Nanobody variants against a YdhG-like domain-containing protein

The target, a YdhG-like domain-containing protein from Actinomycetota: MRMDKQAAALRDVLAKIDEMPDHERAMAERIHVIVTENIPEVVPKLMYGMPAYALNGKVVCFFQAASKFKTRYSTFGFEEQATLDDGAMWPTSFALTEMTAEVADRITSLVRKAVS

The starting nanobody: QVQLVESGGGLVQAGGSLRLSCAASGFTFSSNHMAWFRRAPGKEREFVAAISGLGVRMFYTDSVKGRFTISRDHAKNTVSLQMNSLRPEDTAVYYCATGEEDDDFDYWGQGTRVTVSA

The site centres on the target's loop residue Y48 and nearby strands carrying K45, M47, K58 and F62, with E79 and E80 in another loop. The nanobody's H33, F47, A50, F59, D103 and F105 gather around target Y48. Its second binding loop, CDR2, reaches target F62 and E80, while the acidic CDR3 meets target K45 and K58.

Every structure and outcome here is computed, not measured. Numbering runs sequentially along each chain rather than following an antibody scheme, and residues belong to the nanobody unless marked as the target's. Each variant is made from, and compared with, the working design, meaning the best so far.

1. Q: D103, in CDR3, forms a salt bridge with target K45 and rests against target M47 and Y48. True or false: D103G changes predicted binding very little.
A: False; predicted binding deteriorates, and the starting design stays. The variant cannot be placed reliably on the target. Glycine has no side chain, and in this design the lost contacts may go unreplaced.

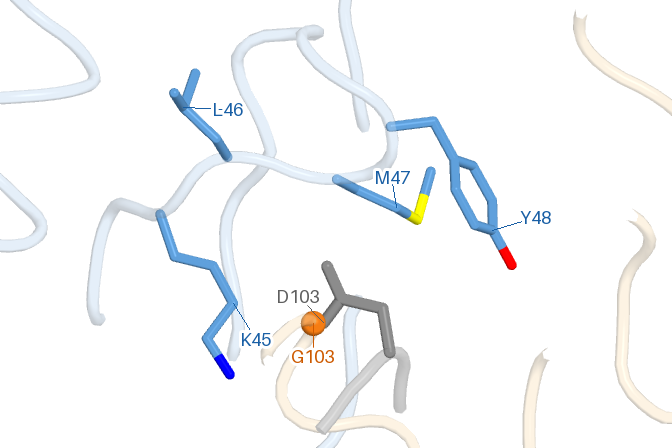
D103G, with the old side chain gray, the new residue orange and target K45, M47 and Y48 blue. Here and below, any dashes link polar atoms that lie close in one sampled model; the description keeps to bonds found in a majority of the models.

2. Q: In CDR2, R57 lies against target F62 and hydrogen-bonds to target S93 and the backbone of target F78 and T92, while M58 has no steady partner. What do R57H and M58T do to the strength of the complex?
A: They are predicted to strengthen it, and both are kept. H57 retains target F62 and T92 and adds a hydrogen bond to target E79, while V56 now touches target T92. The contacts point toward position 57, but neither substitution is tested alone.

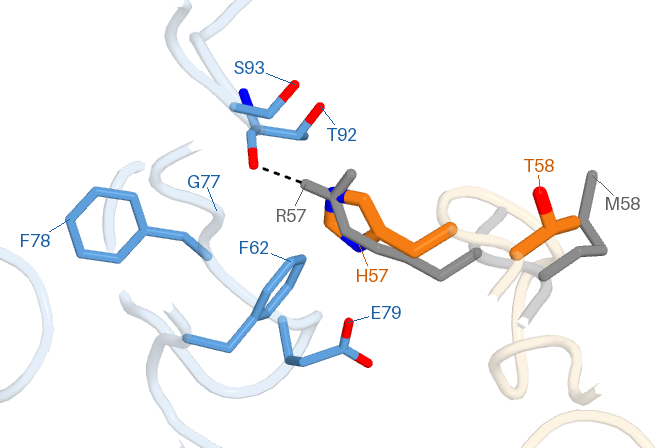
R57H and M58T, with target F62, F78, E79, T92 and S93.

3. Q: D103 still pairs with target K45 beside target M47 and Y48. Can you tell me what D103Y does to affinity?
A: It lowers predicted affinity sharply and is dropped. No dependable binding arrangement emerges. Tyrosine removes the negative charge, and its ring may be too bulky here.

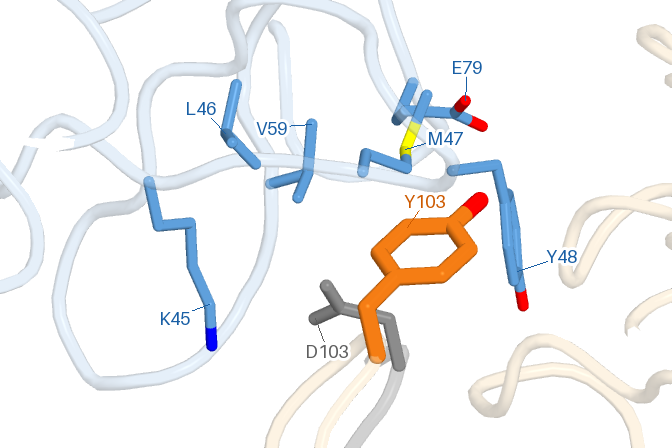
D103Y, with target K45, M47, Y48, V59 and E79.

4. Q: A50 in CDR2 touches target Y48, and E101 in CDR3 touches target G57. Should I expect A50Q with E101L to leave binding intact, or change it?
A: Expect a large change for the worse, so neither is kept. The modelled placement is uncertain. Glutamine could crowd target Y48, and leucine removes an acid near the target's lysines, but their effects cannot be separated.

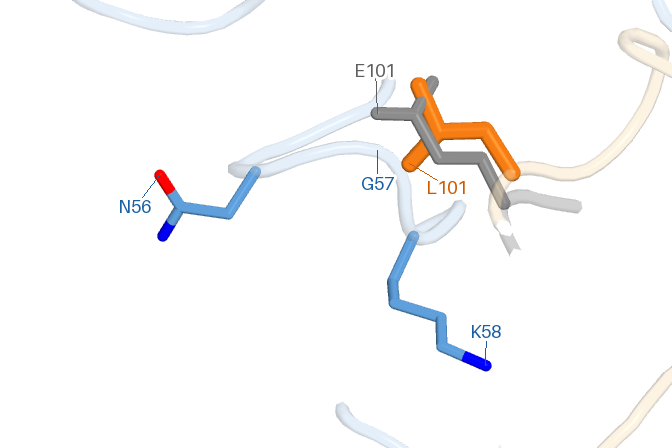
E101L, laid onto the earlier design's pose beside target N56, G57 and K58.

5. Q: L54 in CDR2 leans on target E80 and hydrogen-bonds to it through the backbone, while D103 contacts target K45, M47 and Y48. True or false: L54S with D103G changes predicted binding very little.
A: False; predicted binding deteriorates greatly, and the pair is dropped. There is no trustworthy structure to inspect, though trimming contacting side chains in two loops may loosen both.

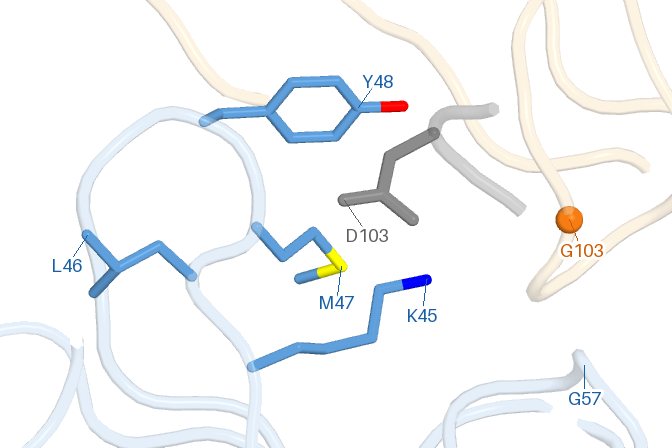
D103G, laid onto the earlier design's pose beside target K45, M47, Y48 and G57.

6. Q: H33 in CDR1 sits against target Y48 and hydrogen-bonds to both it and target E79. What does H33I do to the strength of the complex?
A: It greatly weakens the modelled complex, so H33 stays. The variant's position is unresolved. Isoleucine's side chain cannot form hydrogen bonds, which plausibly explains the loss.

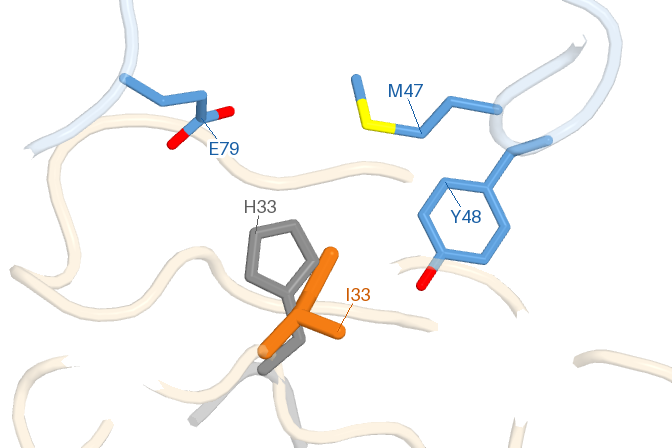
H33I, with target M47, Y48 and E79.

7. Q: D103 contacts target K45, M47 and Y48, and its CDR3 neighbour F105 also meets target Y48. What do D103Y and F105V do to affinity?
A: They lower predicted affinity, and neither is kept. The drop is milder than for D103Y alone, but without a reliable structure the contacts cannot say why.

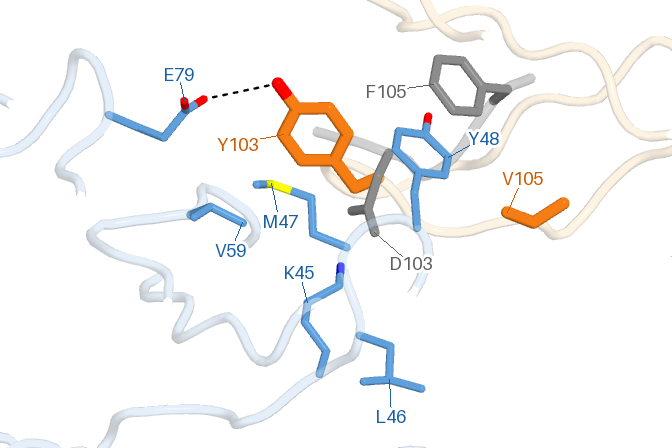
D103Y and F105V, with target K45, M47, Y48 and E79.

8. Q: H57 touches target F62 and T92, hydrogen-bonding to target E79 and the backbone of target T92. Should I expect H57N to leave binding intact, or change it?
A: Expect a change for the better; N57 joins the working design. It keeps target F62 and E79 and bonds to the backbone of target F78. V56 leaves target T92 for target E80, which gains backbone hydrogen bonds from G55 and V56. The compact amide probably lets the loop settle around that glutamate.

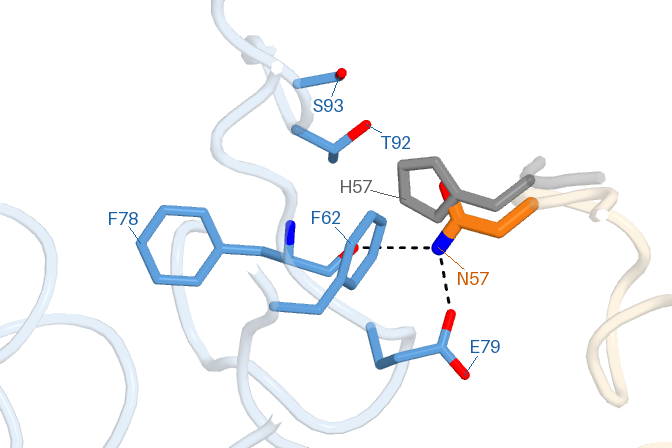
H57N, with target F62, F78, E79 and T92.

9. Q: N32 in CDR1 hydrogen-bonds to target K58, and the backbone of G53 in CDR2 bonds to target E80. True or false: N32R with G53D changes predicted binding very little.
A: False; predicted binding improves, and both carry forward. D53 forms a salt bridge with target K58 and keeps its backbone bond, lying against target E80 despite their like charges. R32 only grazes target K58, and D103 loses its bridge to target K45. The new charge pair may outweigh these costs, though neither substitution is isolated.

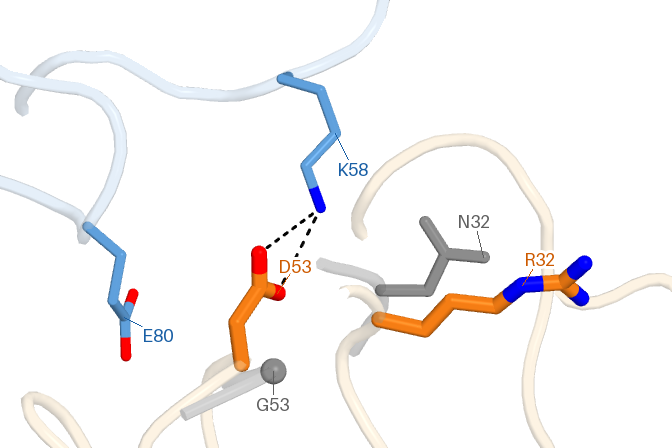
G53D and N32R, with target K58 and E80.

10. Q: H33 still links target Y48 and E79. What does H33V do to the strength of the complex?
A: It is predicted to weaken it severely and is dropped. V33 scarcely reaches target Y48. D102 picks up target M47 and Y48, but S31 and D53 lose their bonds to target K58, and S52 its bond to target E80. As with isoleucine, a nonpolar branch seems unable to replace histidine's polar ring.

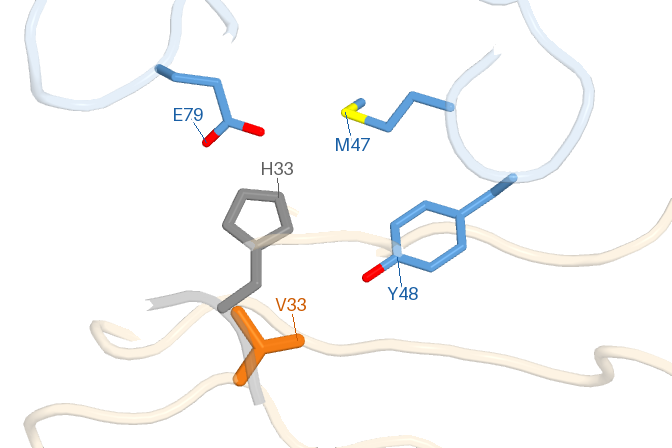
H33V, with target M47, Y48 and E79.

11. Q: A50 sits against target Y48. Can you tell me what A50V does to affinity?
A: It lowers predicted affinity steeply, so alanine stays. No convincing placement results. There is probably too little room beside target Y48 for a larger side chain, which also fits the variant containing A50Q.

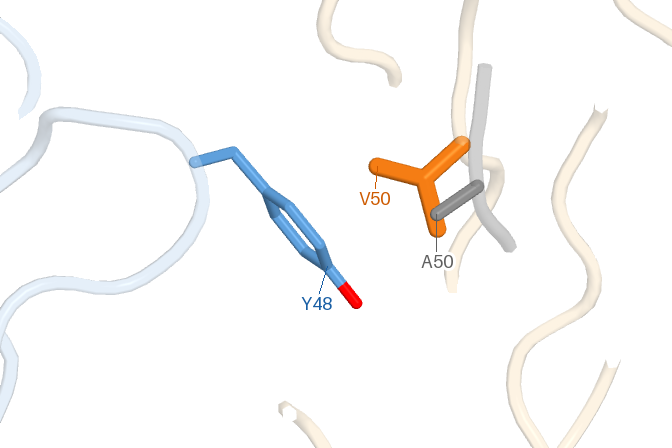
A50V, with target Y48.

12. Q: N57 contacts target F62, F78 and E79, while D103 touches target M47 and Y48 and bonds to the latter's backbone. Should I expect N57H with D103V to leave binding intact, or change it?
A: Expect it to become much worse; neither is kept. H57 holds only target E79, and V103 just brushes target L46. E101 gains a salt bridge to target K45, but D53 loses its packing and backbone bond with target E80. Either substitution could contribute.

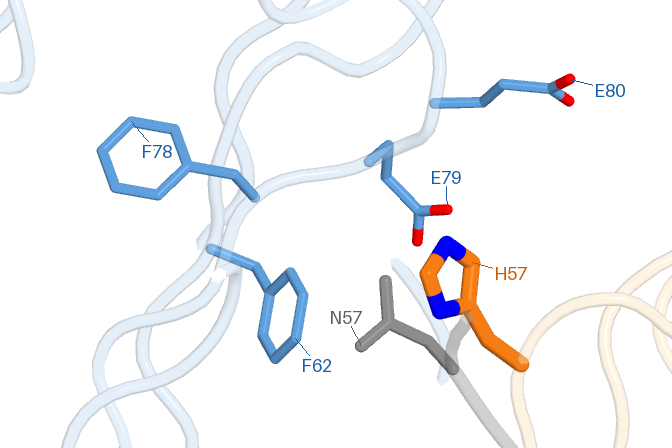
N57H, with target F62, F78, E79 and E80.

13. Q: N57 and D103 start from those same contacts. True or false: N57Y with D103V changes predicted binding very little.
A: False; predicted binding deteriorates greatly, and the pair is dropped. The nanobody shifts, leaving Y57 against target E79 and V103 without a steady partner, while S52 and D53 lose their bonds to target E80. Tyrosine's bulk may displace CDR2, although valine could share the blame.

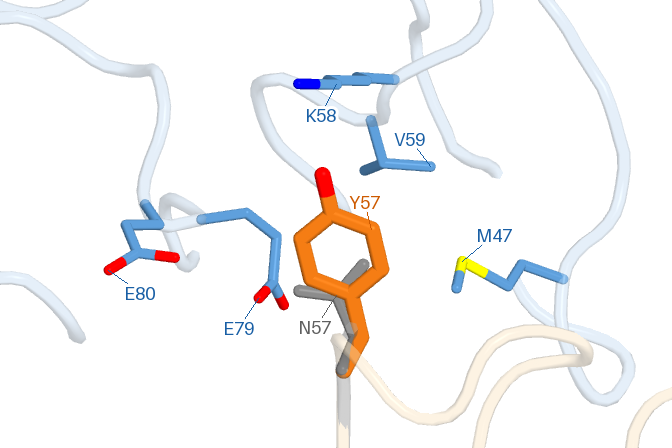
N57Y, with the old binder laid onto the new pose beside target M47, K58, E79 and E80.

14. Q: N57 touches target F62 and bonds to target E79 and the backbone of target F78. What does N57H alone do to the strength of the complex?
A: It greatly weakens the predicted complex, so N57 stays. H57 keeps target F62 and gains target T92, and framework K65 packs against target F69. However, the bonds to target F78 and E79 vanish, as does D53's backbone bond to target E80. Asparagine again appears to fit this polar spot better.

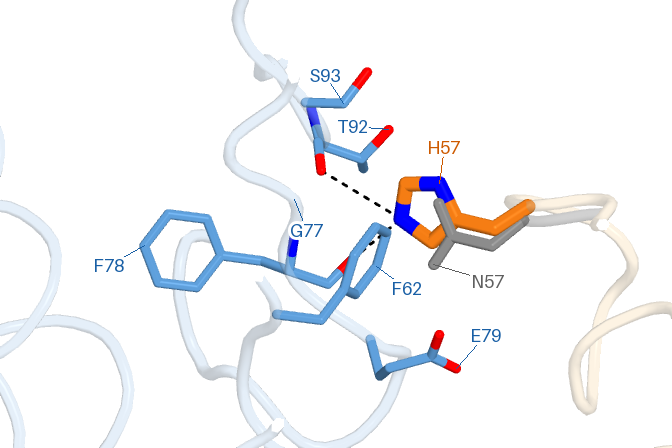
N57H, with target F62, F78, E79 and T92.

15. Q: D103 touches target M47 and Y48 and bonds to the latter's backbone. What does D103G do to this working design's affinity?
A: It raises predicted affinity and is kept. G103 only skims those residues, but E101 and D104 both gain salt bridges to target K45, and H33 reaches target M47. D53 loses its backbone bond to target E80. Unlike in variant 1, D103 has no salt bridge to give up, and glycine's flexibility may help its acidic neighbours reach the lysine.

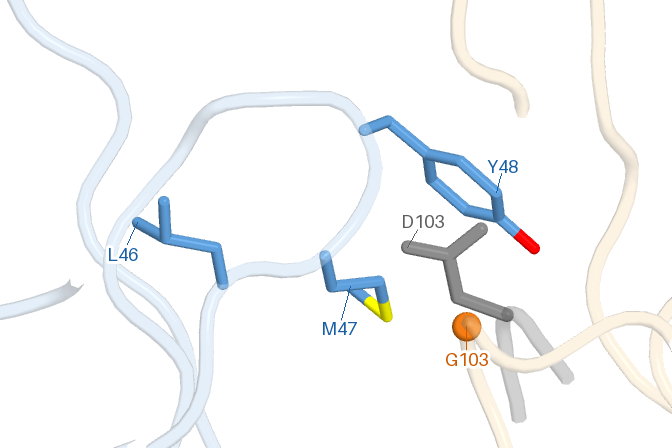
D103G, with target L46, M47 and Y48.

16. Q: E101 now forms salt bridges with target K5 and K45 and touches target G57. Should I expect E101G to leave binding intact, or change it?
A: Expect a large change for the worse, so E101 stays. The complex cannot be modelled with confidence. Losing the charge pairs is a likely cause, and another glycine may make CDR3 too floppy.

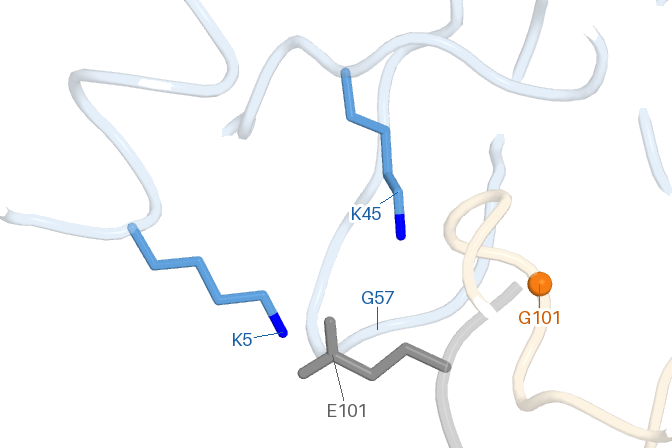
E101G, laid onto the earlier design's pose beside target K5, K45 and G57.

17. Q: D53 pairs with target K58 close to target E80, and N57 contacts target F62, F78 and E79. True or false: D53G with N57H changes predicted binding very little.
A: False; predicted binding deteriorates sharply, and neither is kept. The binding geometry is uncertain. N57H is already costly alone in variant 14, so the price of removing D53's salt bridge remains unclear.

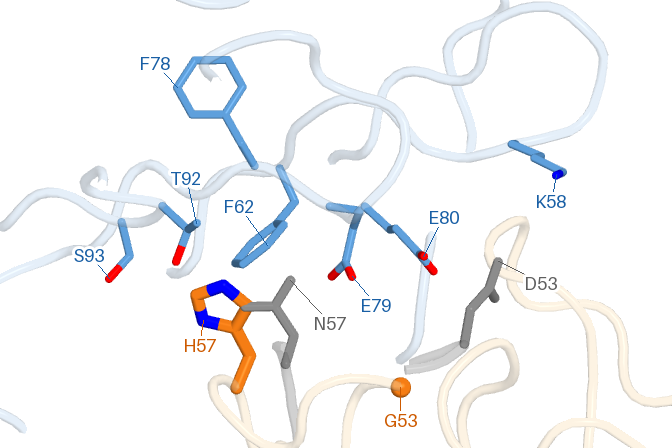
N57H and D53G, with target K58, F62, F78, E79 and E80.

18. Q: R32 makes only glancing contact with target K58. What does R32F do to the strength of the complex?
A: It weakens the predicted complex, so R32 stays. F32 has no steady target partner, and so small a change in contacts does not explain the result.

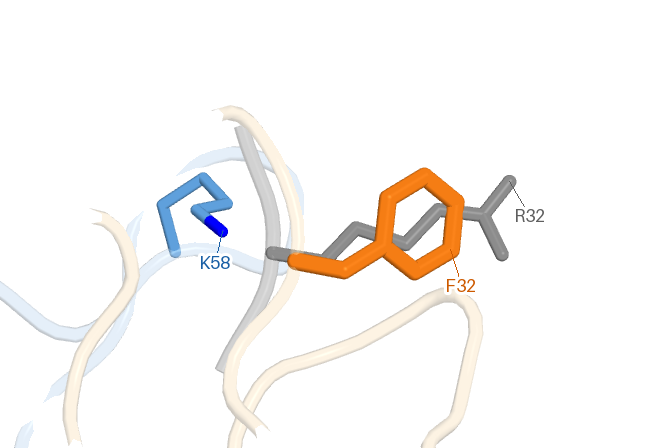
R32F, with target K58.

The best design is variant 15, which carries N32R, G53D, R57N, M58T and D103G. Its interface is modelled with confidence, and it is predicted to bind far better than the start.

Its sequence: QVQLVESGGGLVQAGGSLRLSCAASGFTFSSRHMAWFRRAPGKEREFVAAISDLGVNTFYTDSVKGRFTISRDHAKNTVSLQMNSLRPEDTAVYYCATGEEDGDFDYWGQGTRVTVSA

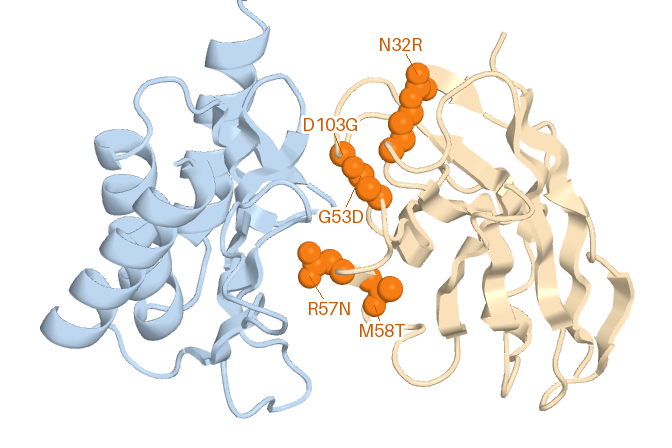
The final complex, with the target pale blue, the nanobody pale orange and side chains that differ from the start as orange spheres.

So what does this target want from a binder? The predictions favor a close fit around target Y48, with aromatic F47, F59 and F105, a small alanine at 50, and a histidine at 33 that also bonds to target E79. In CDR2 they favor asparagine at 57, linking target F78 and E79, while S52 and the backbone of residues 54 to 56 hold target E80.

They also favor acids facing the target's lysines: D53 and D102 for target K58, and E101 and D104 for target K5 and K45. Glycine at 103 helps only in the setting where neighbouring acids engage target K45. The predictions argue against nonpolar branched residues at 33, larger ones at 50, rings in place of N57, tyrosine at 103, phenylalanine in place of R32 and losing the acid at 101.